# Designing a minibinder against an archaeal AbrB family regulator

An exposed β-strand edge beside a partly nonpolar helix poses a double chemical problem: a binder must replace the water around the backbone's polar groups while fitting against greasy side chains. Such a site, fringed with charges, is found on this target, an AbrB family transcriptional regulator from Thermoprotei. All structures and binding effects described here are computed, and none is measured.

Target sequence: MKIREIVKVDSKGRITIPLVIREALDIREGMNVLLIADTSKKEVIVSPISQEAQLLEIEFEMEDRPGALAEVVSELARQGVDMIITRCTALKRGETAECLVVADVSKSTITTEKELEKLLNRLEPIRMVKVRSFQKSL

Starting binder, 74 residues: SNEAALEEAREVLRALGFDNVDPIELNDDDDDDDDDDDVRVLVPARLRNARGEEAYLKIERYGGSYEITIYRRR

The two are predicted to dock like this:
């Protein structure tokens, strides 16, 4: 379902998420939303998150070959890591890709940045990993 | 290729629990030449799994490069 709304930014930089969008996304008062800005594309993604969420940002480079991304995603899923956003761009066609994952680790056995980096560095296609926490900015 | 990018996205979606067997159509231009730098949107698709969870897939092409983005709603 596609919902399109135009809203005005006020003098304090605020917008109101229209009711039709809040109802479609089940966004209620008091809930947190994740904002992901892509400055090169000049767009922002708004994603609702649970109050119990423990969010990590995973940035990695990997071999750009068929099935490499699926291997990484499958291992994260096996560990109970819930991937809210997965974005991969080929940095050099056929050689490397750069990926960003926003993950909720609240139901995972792996809950820290260092543990997750260690897990991912064991995977064959991984070439570089950086994991950061979102929770510090709340 | 465009089809290879779509197949990679399908494998990722299956790993995320979106086992959709229906083909996702590419919005590819039949007169596709690469004489400009425009971003070409090859796929938007909204998927729902058996648990009622939703995912949105976007595949974009930048000349010879691809970007695959998957958004999930909990």
């Amino acid at each position: 379902m596609k919902i399109r709304e135009i809203v005005k930014v006020d003098s304090k930089g605020r917008i109101t998420i229209p009711l039709v969008i809040r109802e479609a996304l089940d966004i209620r008062e008091g809930m947190n939303v994740l904002l992901i800005a892509d400055t090169s594309k000049k767009e922002v993604i708004v994603s609702p998150i649970s109050q119990e969420a423990q969010l990590l940002e995973i940035e990695f480079e990997m071999e750009d070959r068929p099935g490499a991304l699926a291997e990484v995603v499958s291992e994260l899923a096996r560990q109970g890591v819930d991937m809210i956003i997965t974005r991969c761009t080929a940095l050099k066609r056929g050689e490397t890709a750069e990926c960003l994952v926003v993950a909720d680790v609240s139901k995972s056995t792996i809950t820290t940045e260092k543990e997750l980096e260690k897990l991912l560095n064991r995977l064959e296609p991984i070439r570089m990993v950086k994991v950061r926490s979102f929770q510090k900015s709340l | 290729s465009n089809e290879a990018a779509l197949e990679e996205a399908r494998e990722v979606l299956r790993a995320l629990g979106f086992d959709n067997v229906d083909p996702i159509e590419l919005n590819d231009d039949d007169d596709d030449d690469d004489d400009d730098d425009d971003v070409r949107v090859l796929v938007p698709a909204r998927l729902r799994n058996a648990r009622g969870e939703e995912a949105y897939l976007k595949i974009e092409r930048y000349g010879g490069s691809y970007e695959i983005t998957i958004y999930r709603r909990r």

The binder sets its first helix against the target's helix and pairs its third strand with the target's strand edge. Each mutant is compared with the reference, the best design so far. Mutated residues are always the binder's, and the partners they touch are the target's.

## The helix and the flanks of the sheet

The first mutant has glutamine in place of Glu11, which grazes target Gly67 and Ala70, and glutamate in place of Arg73, which hydrogen-bonds to the Leu25 backbone. The ranking hardly moves, so the reference stays. Gln11 remains peripheral and Glu73 finds no lasting partner, suggesting that neither original side chain is essential.

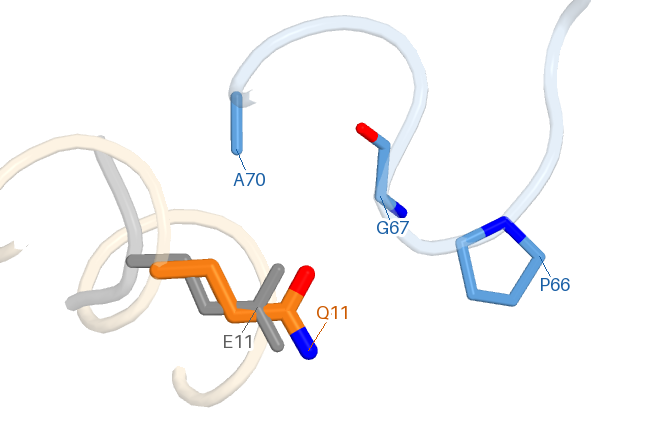
Glutamine (orange) in place of binder Glu11 (gray), near target Pro66, Gly67 and Ala70 (blue). Throughout, dashed lines are the polar contacts of just the one model drawn; the description keeps to bonds found in a majority of the models.

Next come serine in place of Glu8, which hydrogen-bonds to the backbone of target Gly67 and Leu69, and proline in place of Glu60, which forms a salt bridge with Lys41. The pair is expected to hurt, and the binder can no longer be placed reliably. Serine may be too short to reach, or proline, lacking a backbone NH, may disrupt the second strand.

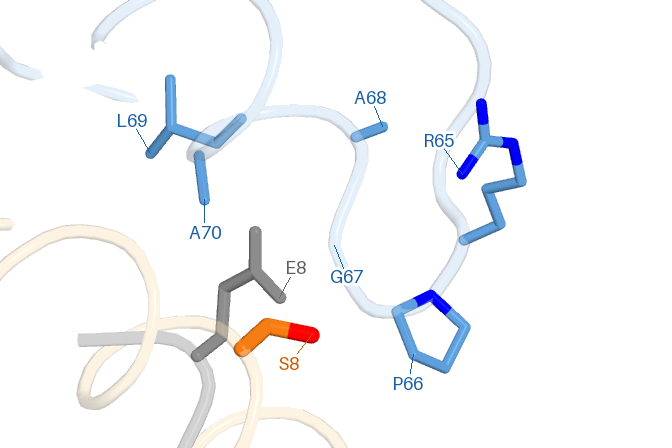
Serine in place of Glu8, laid onto the earlier pose, beside target Arg65 to Ala70.

Glutamine in place of Leu16, which rests against target Val73 and Met83, comes with lysine in place of Arg46, which only brushes Met1. This mutant ranks worse, with an uncertain binding mode. A polar amide on a greasy patch is the likelier cause, though it is not tested alone.

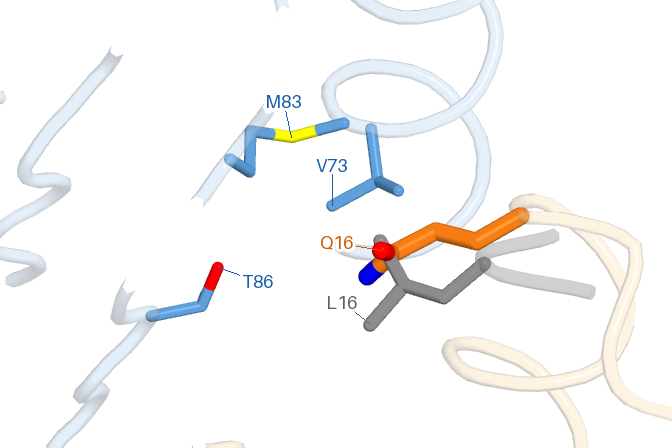
Glutamine in place of Leu16, with target Val73, Met83 and Thr86.

Another mutant puts phenylalanine in place of Tyr71, which lies on target Ile45 and Ile85, and asparagine in place of Arg74, which pairs with Asp82 and Asp104 near the like-charged Lys107. It is inferior by the score and has no dependable placement. Losing either the hydroxyl or the positive charge could be responsible.

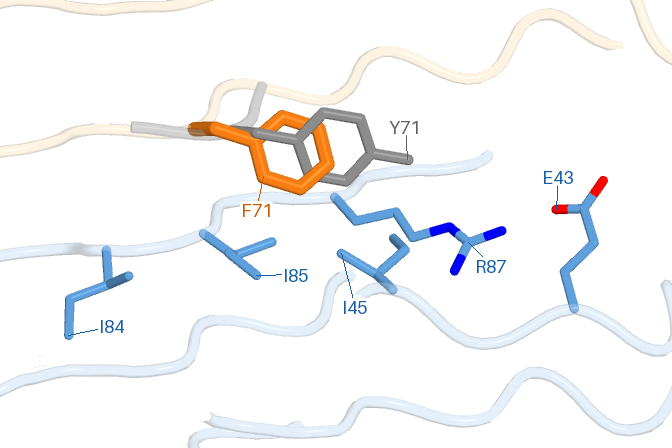
Phenylalanine in place of Tyr71, with target Ile45, Ile85 and Arg87.

## The binder's loops

Lysine in place of Glu25, which has no regular partner, accompanies aspartate in place of Gly64, which skims target Arg93. The mutant ranks better and becomes the reference. Lys25 stays clear of the target, and Asp64 only grazes Arg93. Attraction between those opposite charges is plausible, but the contacts do not establish a cause.

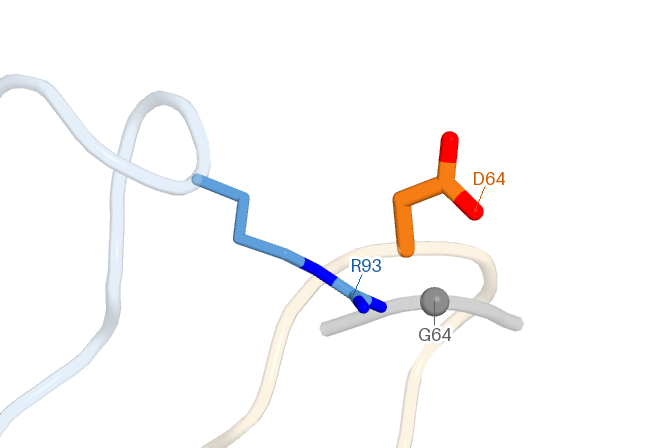
Aspartate in place of Gly64, near target Arg93.

Glutamate in place of Asp33 and arginine in place of Val39 alter loop positions that make no persistent contact. Together they are expected to help, and both are carried forward. Neither new residue engages the target consistently, so the contacts leave the gain unexplained.

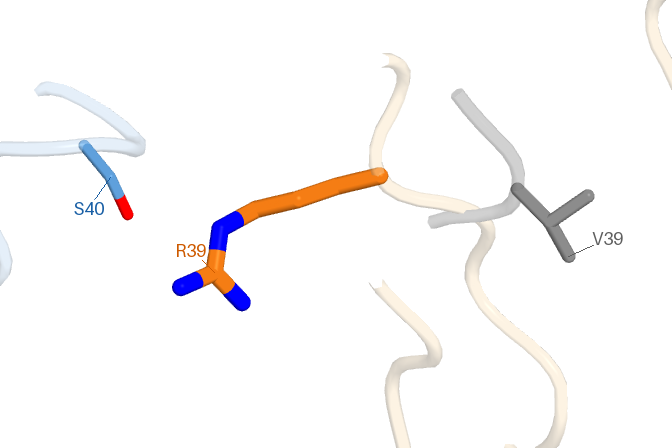
Arginine in place of Val39, near target Ser40, with the old binder laid onto the new pose.

## The paired strand and the neighbouring helix

Arginine in place of Tyr66 changes a residue whose backbone hydrogen-bonds to that of target Ala90. The score is essentially level, and tyrosine stays. Arg66 keeps the bond, as one might expect of a contact made by the main chain.

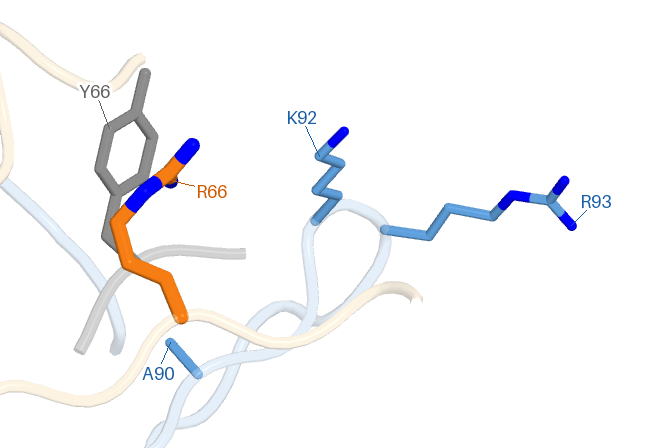
Arginine in place of Tyr66, with target Ala90, Lys92 and Arg93.

Serine in place of that same Tyr66 is combined with aspartate in place of Arg72, which forms a salt bridge with target Asp82 and bonds to the backbone of Met83 and Ile84. The result ranks far worse, and no trustworthy arrangement emerges. Since position 66 has tolerated one substitution, suspicion falls on an acid facing Asp82, although serine may contribute.

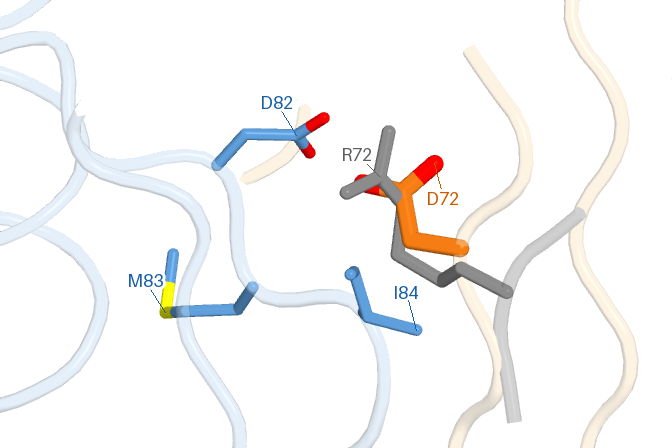
Aspartate in place of Arg72, with target Asp82, Met83 and Ile84.

Aspartate in place of Ala15, which nestles against target Ser74, is tried alone. It is expected to hurt greatly, leaving the docking uncertain. The space between the helices probably cannot hold a larger, charged group.

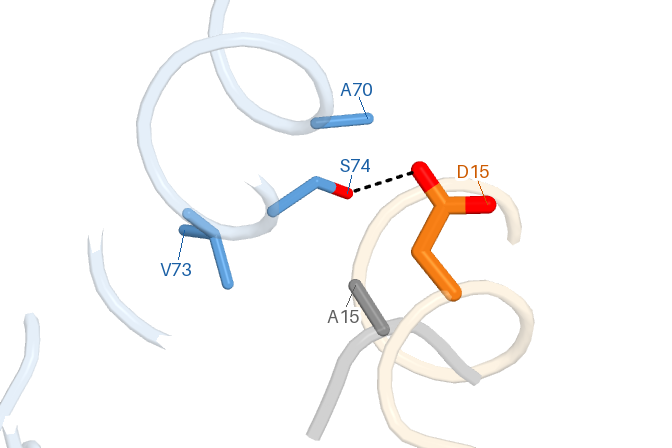
Aspartate in place of Ala15, with target Ala70, Val73 and Ser74.

The next mutant has threonine in place of Val12, which touches target Leu69, Ala70 and Val73, and lysine in place of Ile68, backbone-paired with Cys88. It ranks about even and is not kept. Thr12, similar in shape to valine, retains Leu69 and Val73, while Lys68 preserves its pairing. Binder Thr69 gains a hydrogen bond to Arg87 as Tyr66 loses its bond to Ala90, perhaps an even trade.

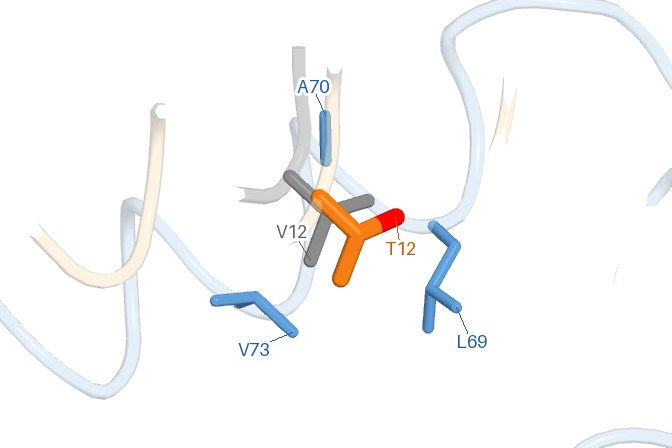
Threonine in place of Val12, with target Leu69, Ala70 and Val73.

Valine in place of Ile70, backbone-paired with target Thr86, comes with tyrosine in place of Arg72, the partner of Asp82. This mutant is far inferior by the score. Both positions keep their strand pairing, and Tyr72 leans on Met83, but the salt bridge is gone. That loss is a likely cause, though the smaller valine could also loosen the packing.

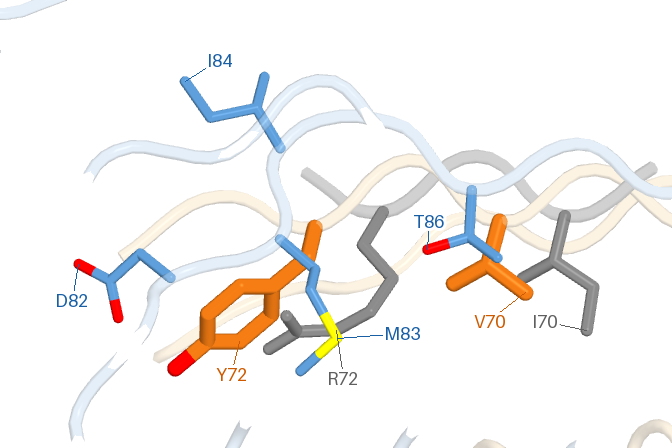
Tyrosine in place of Arg72 and valine in place of Ile70, with target Asp82, Met83, Ile84 and Thr86.

Lysine in place of Ala15 presents a positive charge to target Ser74. It ranks far worse, and the complex is poorly defined. With both charge signs failing here, the likely problem is bulk or the burial of any charge.

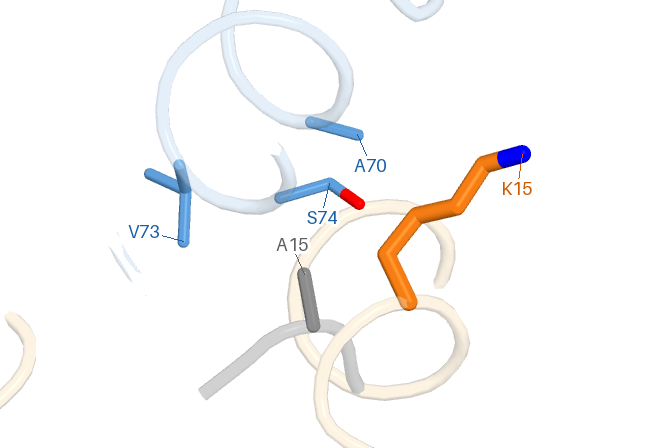
Lysine in place of Ala15, with target Ala70, Val73 and Ser74.

Leucine in place of Glu8, now close to the target's like-charged Asp64, joins lysine in place of Glu67, which lies along Arg87 and hydrogen-bonds to Thr89. The combination is expected to hurt badly. Leu8 reaches Leu69, but binder Val12 loses Ala70 and Ala15 loses Ser74. Lys67 stays against Arg87 without the Thr89 bond. A shifted helix or repulsion from Arg87 could each explain the drop.

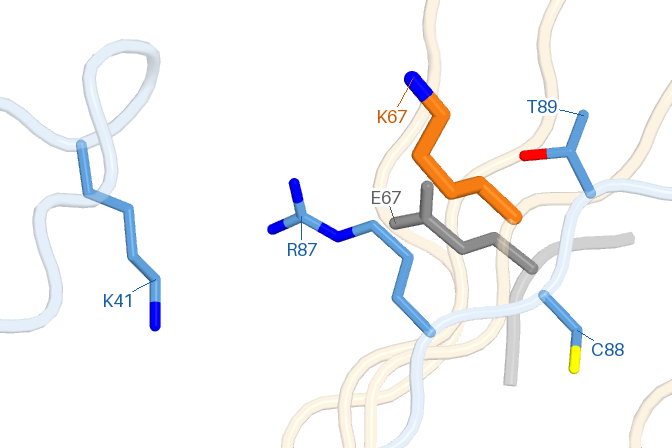
Lysine in place of Glu67, with target Lys41, Arg87, Cys88 and Thr89.

Tyrosine in place of Ile70 puts a ring at the position paired with target Thr86. By the score it is far inferior, with no convincing bound geometry. Although the recognised contact is through the backbone, the side chain probably occupies a space too tight for tyrosine.

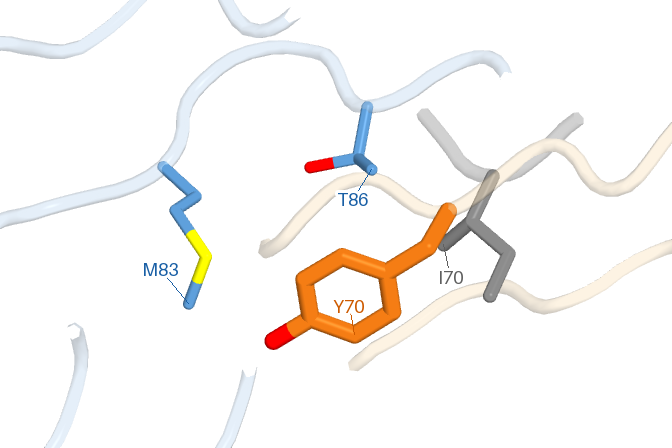
Tyrosine in place of Ile70, with target Met83 and Thr86.

Lysine in place of Ala15, next to target Ser74, returns with serine in place of Glu67, the neighbour of Arg87 and Thr89. The mutant ranks far worse and cannot be positioned with confidence. Lys15 does this alone, so little can be learned about serine.

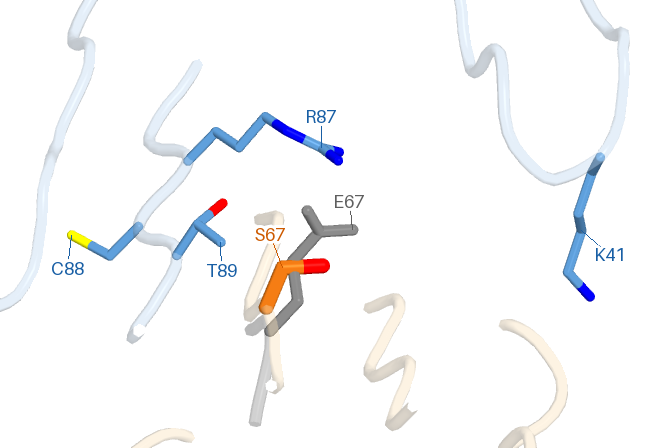
Serine in place of Glu67, with target Lys41, Arg87, Cys88 and Thr89.

## The charges at either end of the strand

Lysine in place of Arg72 changes the group that meets target Asp82 and the Met83 backbone. It is superior by the score and becomes the reference. Lys72 gives up the Met83 bond but keeps the salt bridge and the Ile84 pairing. Binder Arg73 now hydrogen-bonds to Ser47, while binder Glu53 comes near the like-charged Asp82. The slimmer cation may let this end of the strand settle more comfortably.

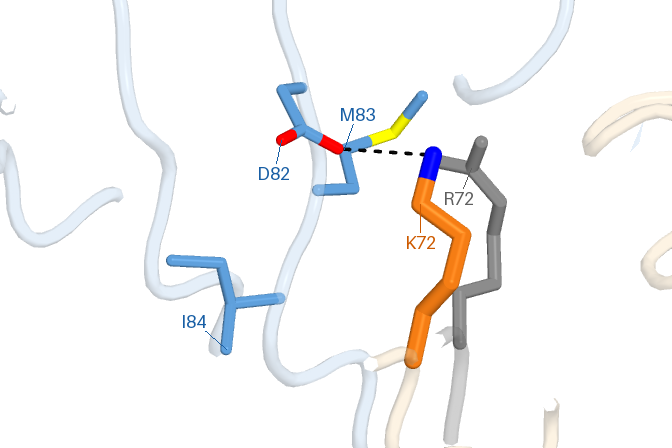
Lysine in place of Arg72, with target Asp82, Met83 and Ile84.

Tyrosine in place of Ile68, paired with target Cys88, is tested with methionine in place of Lys72, the partner of Asp82. The pair is expected to hurt severely. Backbone pairing survives, but the salt bridge disappears and binder Tyr56 leaves Ile36 and Ile45. Methionine resembles an uncharged lysine, which again points to the charge, though Tyr68 may share the blame.

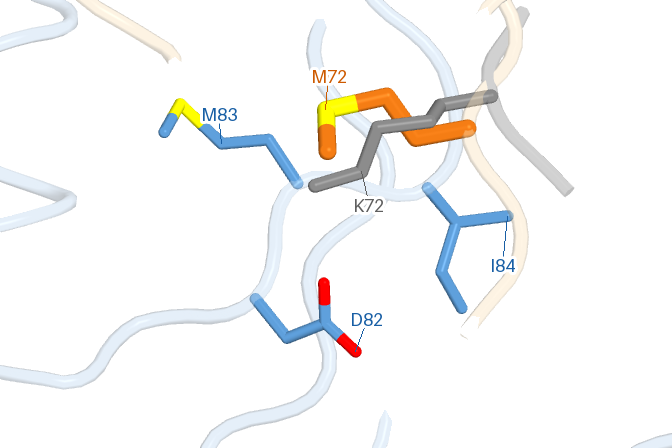
Methionine in place of Lys72, with target Asp82, Met83 and Ile84.

Threonine in place of Asp64, by now in a salt bridge with target Arg93, comes with alanine in place of Glu67, which contacts Arg87 and Thr89. The ranking is much the same, and the reference stands. Both new residues touch the target only faintly, so these acids appear dispensable. The earlier drop with Lys67 is thus unlikely to reflect merely the lost Thr89 bond.

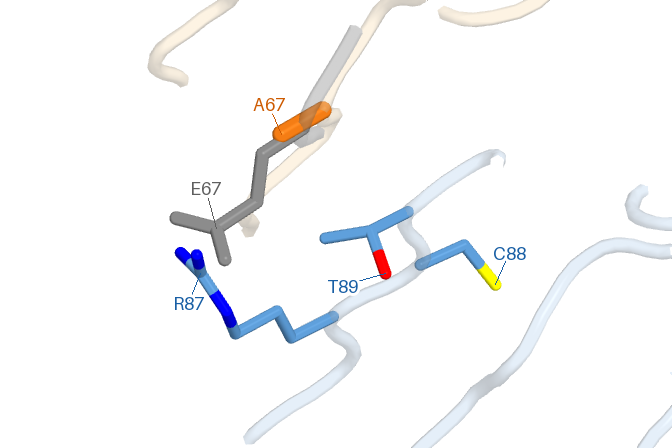
Alanine in place of Glu67, with target Arg87, Cys88 and Thr89.

## The whole interface

The best design carries Lys25, Glu33, Arg39, Asp64 and Lys72. It ranks far better than the start, and its interface is predicted with confidence.

Final sequence: SNEAALEEAREVLRALGFDNVDPIKLNDDDDDEDDDDDRRVLVPARLRNARGEEAYLKIERYGDSYEITIYKRR

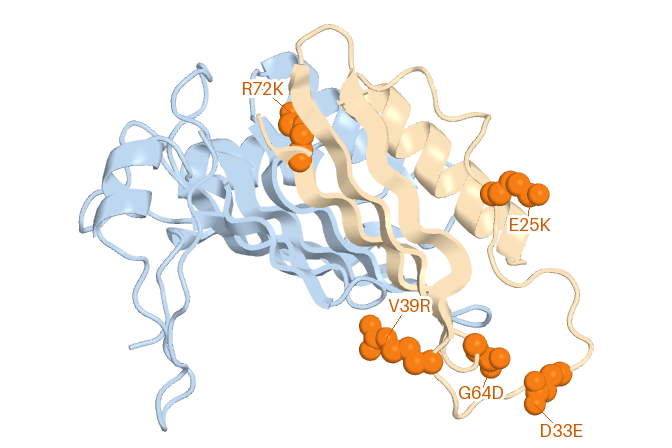
The final complex, with the target pale blue, the binder pale orange and the side chains that differ from the start as orange spheres.

The predictions favor a strand whose residues 66, 68, 70 and 72 pair with the backbone of target Ala90, Cys88, Thr86 and Ile84. Position 72 does best with a positive charge facing Asp82, lysine ahead of arginine; every mutant lacking that charge falls sharply, though each has a second mutation. Position 70 favors isoleucine over a bulky ring. Binder Tyr56 and Tyr71 cover the nonpolar surface around target Ile36, Ile45 and Ile85.

On the helix, the predictions favor valine or the similarly shaped threonine at 12, a small alanine at 15 and nonpolar leucine at 16, set against target Leu69, Val73, Ser74 and Met83. The acids at 64 and 67 look optional. The clearest things to avoid are a larger, charged residue at 15 and tyrosine at 70, followed, less certainly, by loss of the cation at 72, a polar residue at 16 and a positive charge at 67.